The target is a response regulator from a two-component signalling system in Verrucomicrobiota, and the sequence used here may cover only one of its domains.

Target sequence: MKQRLLIVDDEPQIRELLGMFLEQKGFEIYRAGTAQECLDRVKASHPDLVVLDINLAGEDGLEVLVQIKELRPITKVVMLTGMGFLEDLLKEALNKGADGYVSKVLPMDELLAAIRRILPAA

The site combines a helical surface with neighbouring loops. The binder is a 125-residue nanobody that meets it with both CDR and framework residues.

Starting binder: QVQLVESGGGSVQAGGSLRLSCAASGSISNVYAFGWFRQAPGKEREGVAALDLIEDETYYANSVKGRFTVSLDNAKNTVYLQMNSLKPEDTALYYCAAVTTERNPSGELGLKFYWGQGTQVTVSA

Computed backbone of the complex, before any changes:
């Protein structure tokens, strides 16, 4: 019944903060701290949407995005960046199949708005 | 630079209450959220409650909803965690955190977490 979100970020405090926020908004939350954990969770839990940090502890989140889409094309992906506005990075994410792109430094309601725009009501 | 000092921890029987305090000082104008986290022995640190200063909202872990309340006294720059109906599972070291936006050396904005030293809460059956 609840839509399932996978939060992928190498910083545990960010995963926990975003997790508390999104759980309170009615989502079921899964967590991953590495690319391999992310892919394992996509296979095992079939999340409806992945919130994917673009910079994942020395791993390229855009490569992980491509792998998620190869594994399950219907899984939605919102890229999360801690960087300022980077027009080229946005274009690359969209070209690789990202469904959205949000900055970590904006209010968390911006992430929620992006998620709700992408995921229709169940 | 944000400095955080927790207090108010202690021992209590199940069903009891405690109120934790977190005094914030230093460069606090950039703080966009305060949070309470906890860590039991042998477990990862987990989020407990957060106060979002941008949206003026509070968030709670499901395990503490309805029992814990986070609040801020702006005049004292002090964040509180009121903990009611305490359970043995709430036993942990509780940390206050402040979340700021700061530029890294390359000039890009990023999130920074500042942590207190922690205050112990022990709940006996």
């Amino acid at each position: 019944m609840k839509q399932r979100l996978l939060i992928v970020d190498d910083e545990p405090q960010i995963r926990e903060l975003l997790g508390m926020f999104l759980e309170q908004k009615g989502f079921e939350i899964y967590r991953a701290g590495t690319a391999q954990e992310c892919l394992d969770r996509v296979k095992a839990s079939h999340p409806d949407l992945v919130v994917l940090d673009i910079n994942l502890a020395g791993e390229d989140g855009l490569e992980v995005l491509v792998q998620i889409k190869e594994l399950r094309p219907i899984t939605k992906v919102v890229m999360l960046t801690g960087m300022g506005f980077l027009e080229d990075l946005l274009k690359e994410a969209l070209n690789k199949g990202a469904d959205g792109y949000v900055s970590k430094v904006l209010p968390m309601d911006e992430l929620l708005a992006a998620i709700r725009r992408i995921l229709p009501a169940a | 630079q944000v400095q955080l000092v927790e207090s108010g921890g202690g021992s209590v029987q199940a069903g009891g209450s405690l109120r934790l305090s977190c005094a914030a000082s230093g460069s606090i104008s950039n703080v966009y959220a305060f949070g309470w986290f906890r860590q039991a022995p042998g477990k990862e640190r987990e989020g407990v409650a957060a106060l979002d200063l941008i949206e003026d909202e509070t968030y709670y872990a499901n395990s503490v909803k309805g029992r814990f309340t986070v609040s801020l006294d702006n005049a004292k720059n002090t964040v509180y965690l009121q903990m009611n109906s305490l359970k043995p599972e709430d036993t942990a070291l509780y940390y206050c955190a402040a979340v700021t936006t700061e530029r890294n050396p390359s000039g890009e904005l990023g999130l920074k977490f500042y942590w207190g030293q922690g205050t112990q809460v022990t709940v006996s059956a």

All structures and binding effects below are computed predictions, not experimental results. Residues are numbered sequentially along each chain, without an antibody numbering scheme. Each trial mutates the binder and compares it with the template, the best design up to that point.

## Trial 1: Y59→W

Y59→W, in CDR2, is predicted to weaken binding greatly. The binder's tyrosine lies against M20, F21, Q24 and M108 of the target, whereas the tryptophan variant cannot be placed with confidence. The larger ring may not fit among these side chains, though without a reliable structure that is only an inference. The template keeps Y59.

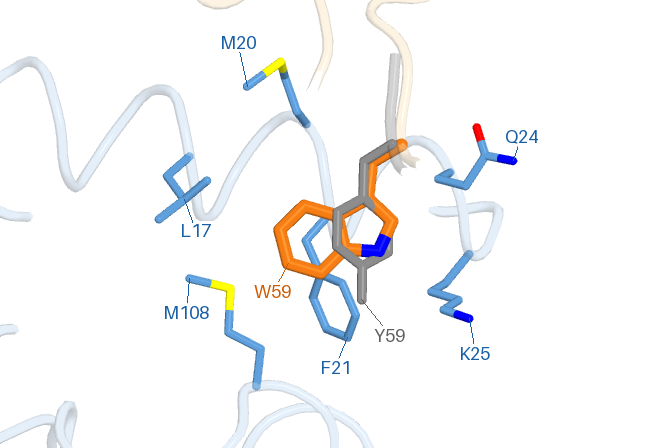
Y59→W near target L17, M20, F21, Q24, K25 and M108, with the old side chain gray, the new one orange and target residues blue. Only one of the repeated predictions is pictured each time, with dashes for its possible hydrogen bonds; the description keeps to bonds found in a majority of the models.

## Trial 2: T101→V

If T101→V is introduced in CDR3, binding is expected to improve. Both residues rest on target V105. Valine has nearly the shape of threonine but replaces its hydroxyl with a methyl group, which probably suits this nonpolar neighbour better. V101 enters the template.

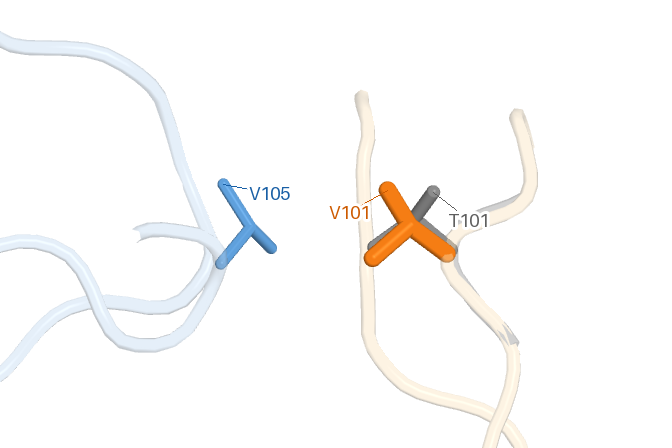
T101→V beside target V105.

## Trial 3: E57→D

The E57→D variant, altered in CDR2, is likely a much looser binder than the template. Glutamate forms a salt bridge with target K25, despite lying near the like-charged target D109. Aspartate only grazes the lysine, and a hydrogen bond from binder Y32 to the backbone of target L106 also disappears. The charge is the same, so the shorter reach is the likely problem. E57 stays.

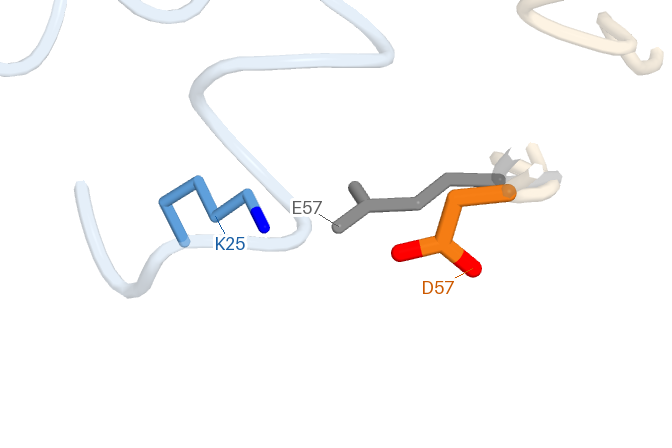
E57→D beside target K25.

## Trial 4: A33→I

Carrying A33→I in CDR1, the binder is predicted to bind better. Alanine makes no consistent contact, while isoleucine reaches target L17. The larger hydrocarbon side chain plausibly fills spare room next to an exposed leucine. I33 joins V101 in the template.

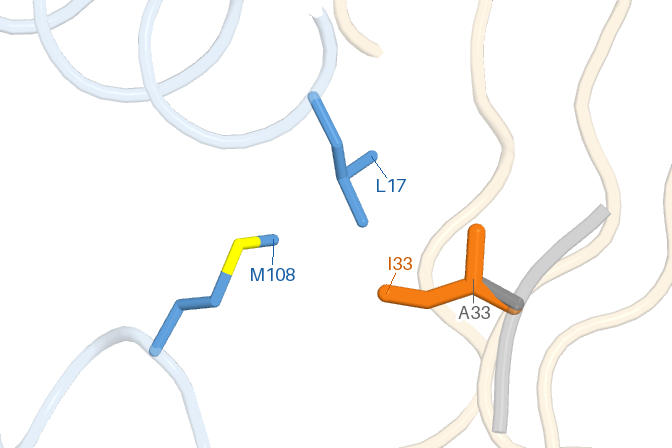
A33→I near target L17 and M108.

## Trial 5: Y59→R

Under Y59→R, modelled binding is far worse. In the current template, the tyrosine sits against target F21, Q24 and M108; with arginine, no dependable pose emerges. A flexible, charged side chain is presumably a poor substitute for a ring on this largely nonpolar patch. Y59 is retained.

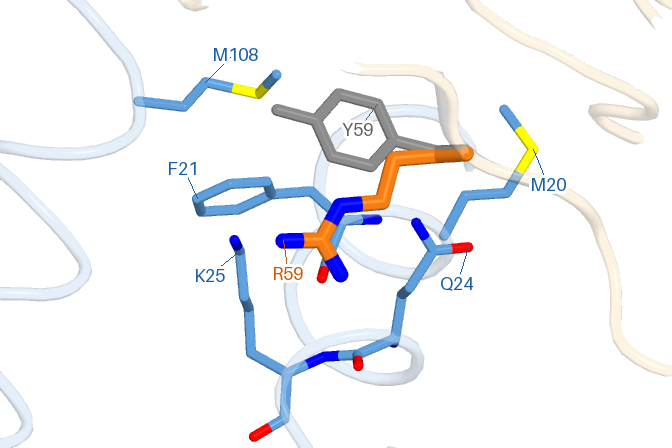
Y59→R laid onto the template's pose, with target M20, F21, Q24, K25 and M108.

## Trial 6: Y32→M

The Y32→M variant, changed in CDR1, is expected to bind about as tightly as the template. The tyrosine has no persistent contact in this template, and methionine merely brushes target V105. Little seems to be lost or gained, and the mutation is not adopted.

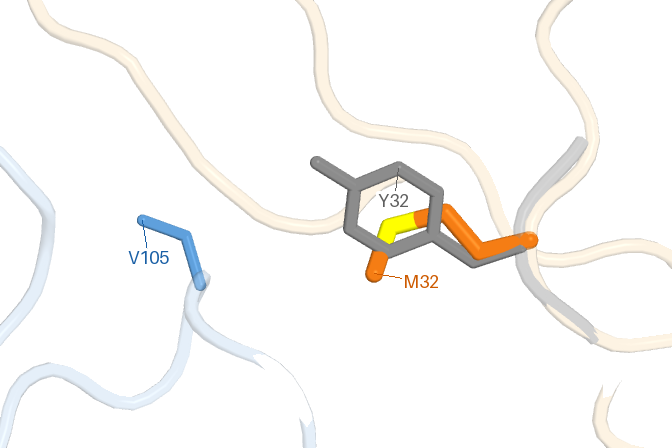
Y32→M near target V105.

## Trial 7: L111→F

L111→F, in CDR3, is predicted to weaken binding. Leucine nestles against target K104 and V105, while phenylalanine contacts target I14 instead. The new contact apparently fails to repay the loss of the old ones, so a larger hydrophobic residue is not automatically a better one. L111 remains.

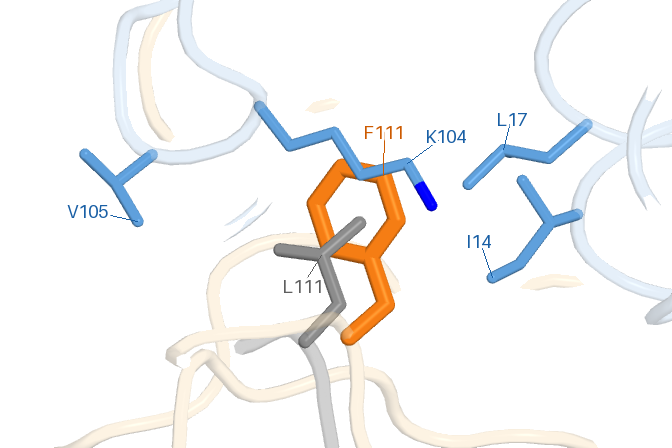
L111→F among target I14, L17, K104 and V105.

## Trial 8: L109→M

If L109→M is introduced in CDR3, essentially no change in binding is expected. Either residue only skims target G82, M83 and V105. Exchanging similar nonpolar side chains at so light a contact probably matters little. The template keeps leucine.

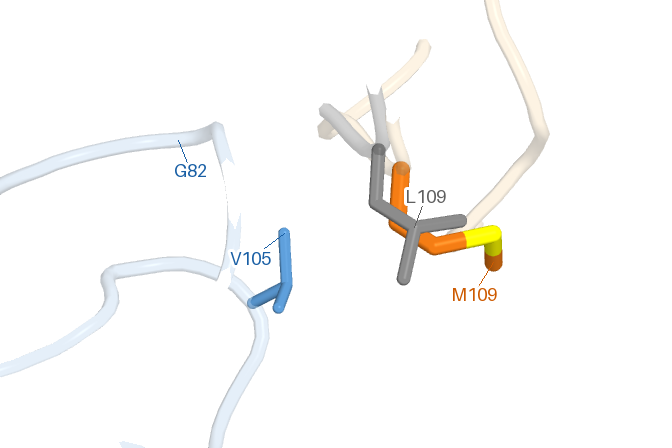
L109→M near target G82 and V105.

## Trial 9: Y59→H

With Y59→H, the binder is likely far looser than the template. Histidine preserves the contacts with target F21 and Q24 but loses the one with target M108. Its smaller, more polar ring may cover the patch too poorly. Taken with tryptophan and arginine, this suggests that the position needs tyrosine's particular size and shape, and Y59 stays.

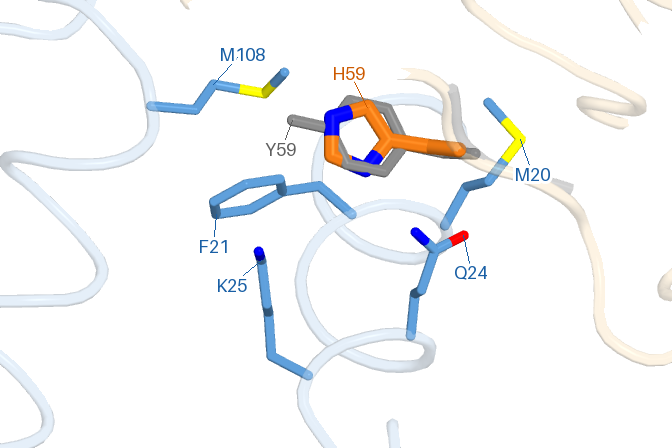
Y59→H among target M20, F21, Q24, K25 and M108.

## Trial 10: E108→Y

Carrying E108→Y in CDR3, the binder is predicted to bind much like the template. Glutamate leans on target M83, whereas tyrosine finds no lasting partner. That contact therefore seems to contribute little. The template is unchanged.

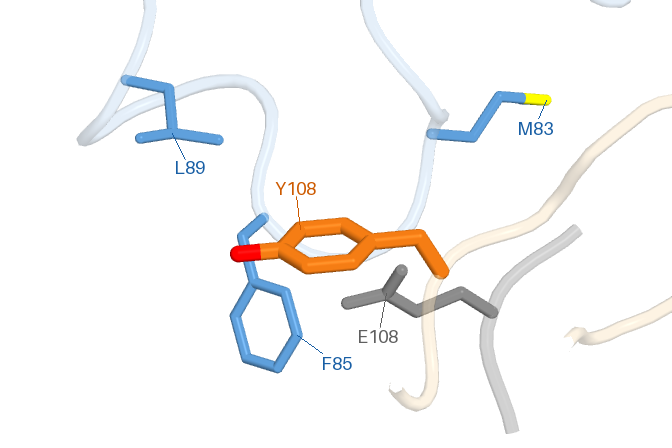
E108→Y near target M83, F85 and L89.

## Trial 11: A50→G

Under A50→G, in CDR2, computed binding is far worse. Alanine lightly touches target L17 and M20, and glycine keeps only the faint M20 contact. Elsewhere, binder I54 loses its packing with target P107, and binder Y59 with target Q24. Removing the methyl group may leave a gap or make the backbone more flexible, unsettling the rest of CDR2. A50 is kept.

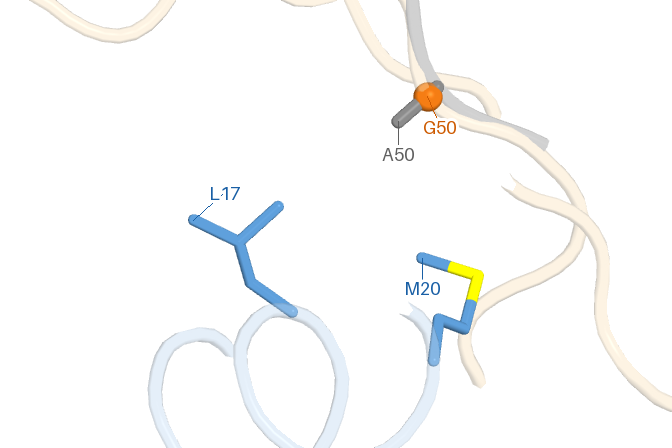
A50→G beside target L17 and M20.

## Trial 12: E55→W

The E55→W variant, altered in CDR2, is expected to bind much less tightly than the template. Glutamate lies against target D109, placing like charges together. Tryptophan removes that repulsion and contacts target P107 and D109, while binder L109 gains packing with target M83. These contacts do not explain the result, although the bulky ring may be awkward to accommodate. The mutation is set aside.

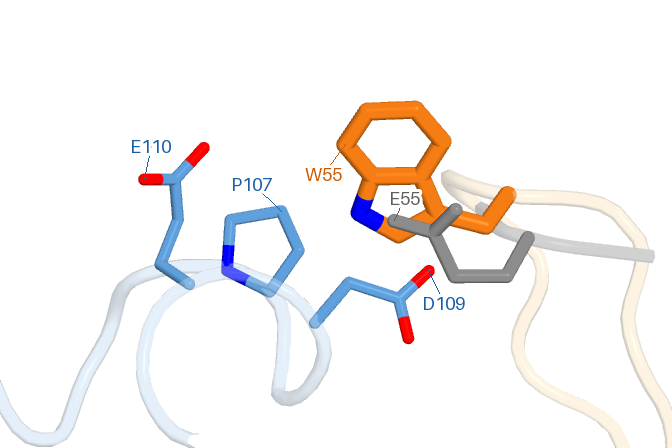
E55→W near target P107, D109 and E110.

## Trial 13: F113→I

F113→I, in CDR3, is predicted to weaken binding sharply. Phenylalanine rests on target Q13 and I14, and the isoleucine variant has no trustworthy pose. Both residues are hydrophobic, which suggests that the reach or flat face of the ring is what matters. F113 remains.

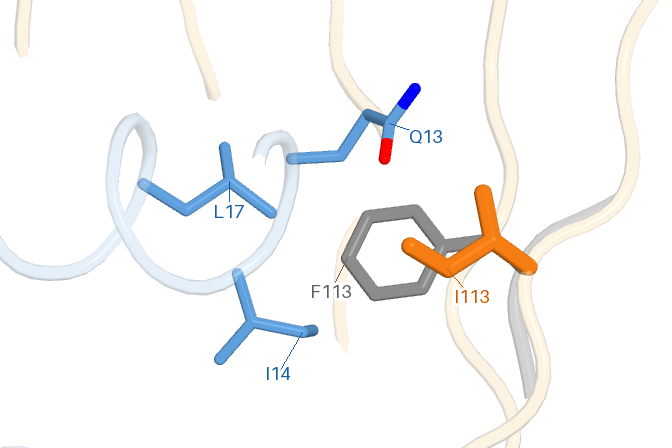
F113→I near target Q13, I14 and L17.

## Trial 14: E55→L

If E55→L is introduced, binding is expected to improve. Leucine still touches target D109, now without a competing negative charge, and it also reaches target F21. Binder E57 no longer sits close to target D109 either, although binder N62 gives up its packing with target E23. Since tryptophan also removes the charge yet fares badly, the gain probably depends on leucine's moderate size and its fit against F21. L55 enters the template.

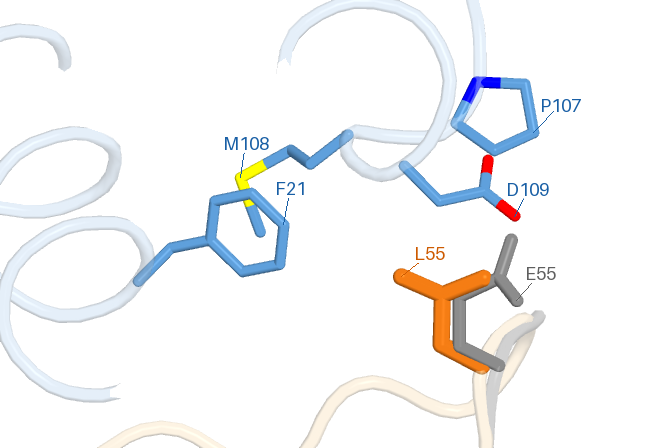
E55→L among target F21, P107, M108 and D109.

## Trial 15: E108→D

The E108→D variant is likely on par with the template in binding. Aspartate keeps both the charge and the contact with target M83. As tyrosine is tolerated too, this position appears undemanding. E108 stays.

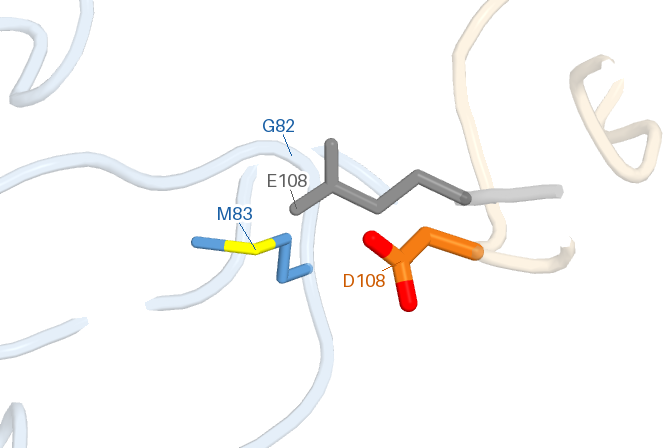
E108→D near target G82 and M83.

## Trial 16: G110→E

Carrying G110→E in CDR3, the binder is predicted to bind about as well as the template. Glycine grazes target V105, and glutamate grazes target G82 as well. There seems to be room for a side chain, but the new charge finds no partner. G110 is retained.

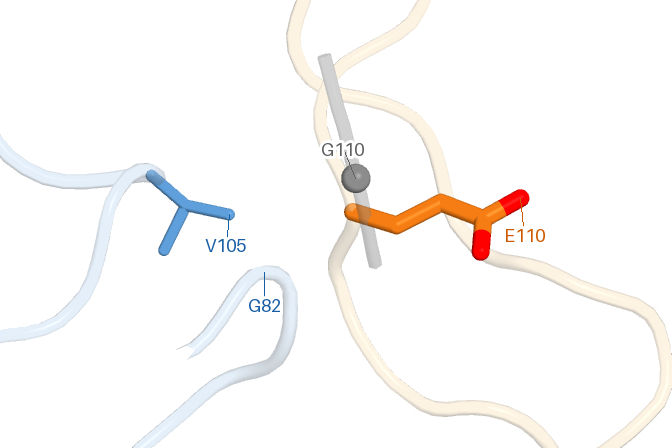
G110→E near target G82 and V105.

## The resulting design

The best design overall carries A33→I/E55→L/T101→V. It is predicted to bind far better than the starting nanobody, and its interface is modelled with confidence.

Final binder: QVQLVESGGGSVQAGGSLRLSCAASGSISNVYIFGWFRQAPGKEREGVAALDLILDETYYANSVKGRFTVSLDNAKNTVYLQMNSLKPEDTALYYCAAVTVERNPSGELGLKFYWGQGTQVTVSA

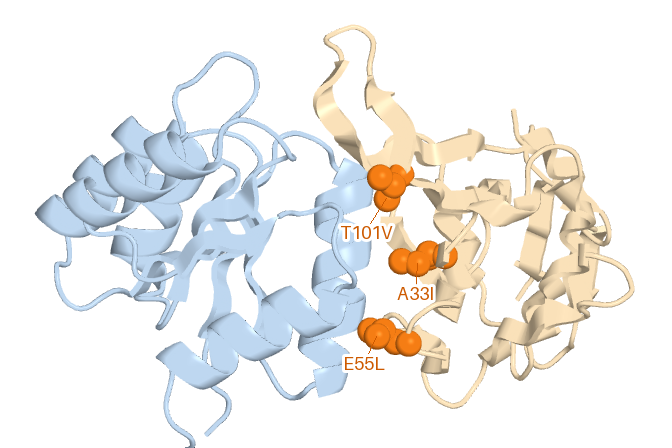
The whole final complex, with the target pale blue, the binder pale orange and the side chains that differ from the start as orange spheres.

## What this target wants

The predictions favor well-fitted aliphatic side chains on the target's exposed nonpolar residues: binder I33 on L17, V101 and L111 on V105, and L55 on F21. They also favor keeping the binder's aromatic anchors, Y59 against target M20, F21, Q24 and M108, and F113 against target Q13 and I14. Binder position 57 does better with a glutamate long enough to pair with target K25, and position 50 with alanine's methyl group.

Other modelled contacts are not tested by mutation. Binder F37 and W115 rest on target Q13, and binder I54 on target P107. Backbone hydrogen bonds link binder G47 to target E16, and binder T58 and Y60 to target Q24, while binder N62 hydrogen-bonds to target E23.

The predictions argue against replacing either anchor, shortening binder residues 50 or 57, placing large rings at 55 or 111, or leaving an acid at 55 beside target D109. Binder positions 32, 108, 109 and 110 tolerate the substitutions tried, but show no predicted gain from them.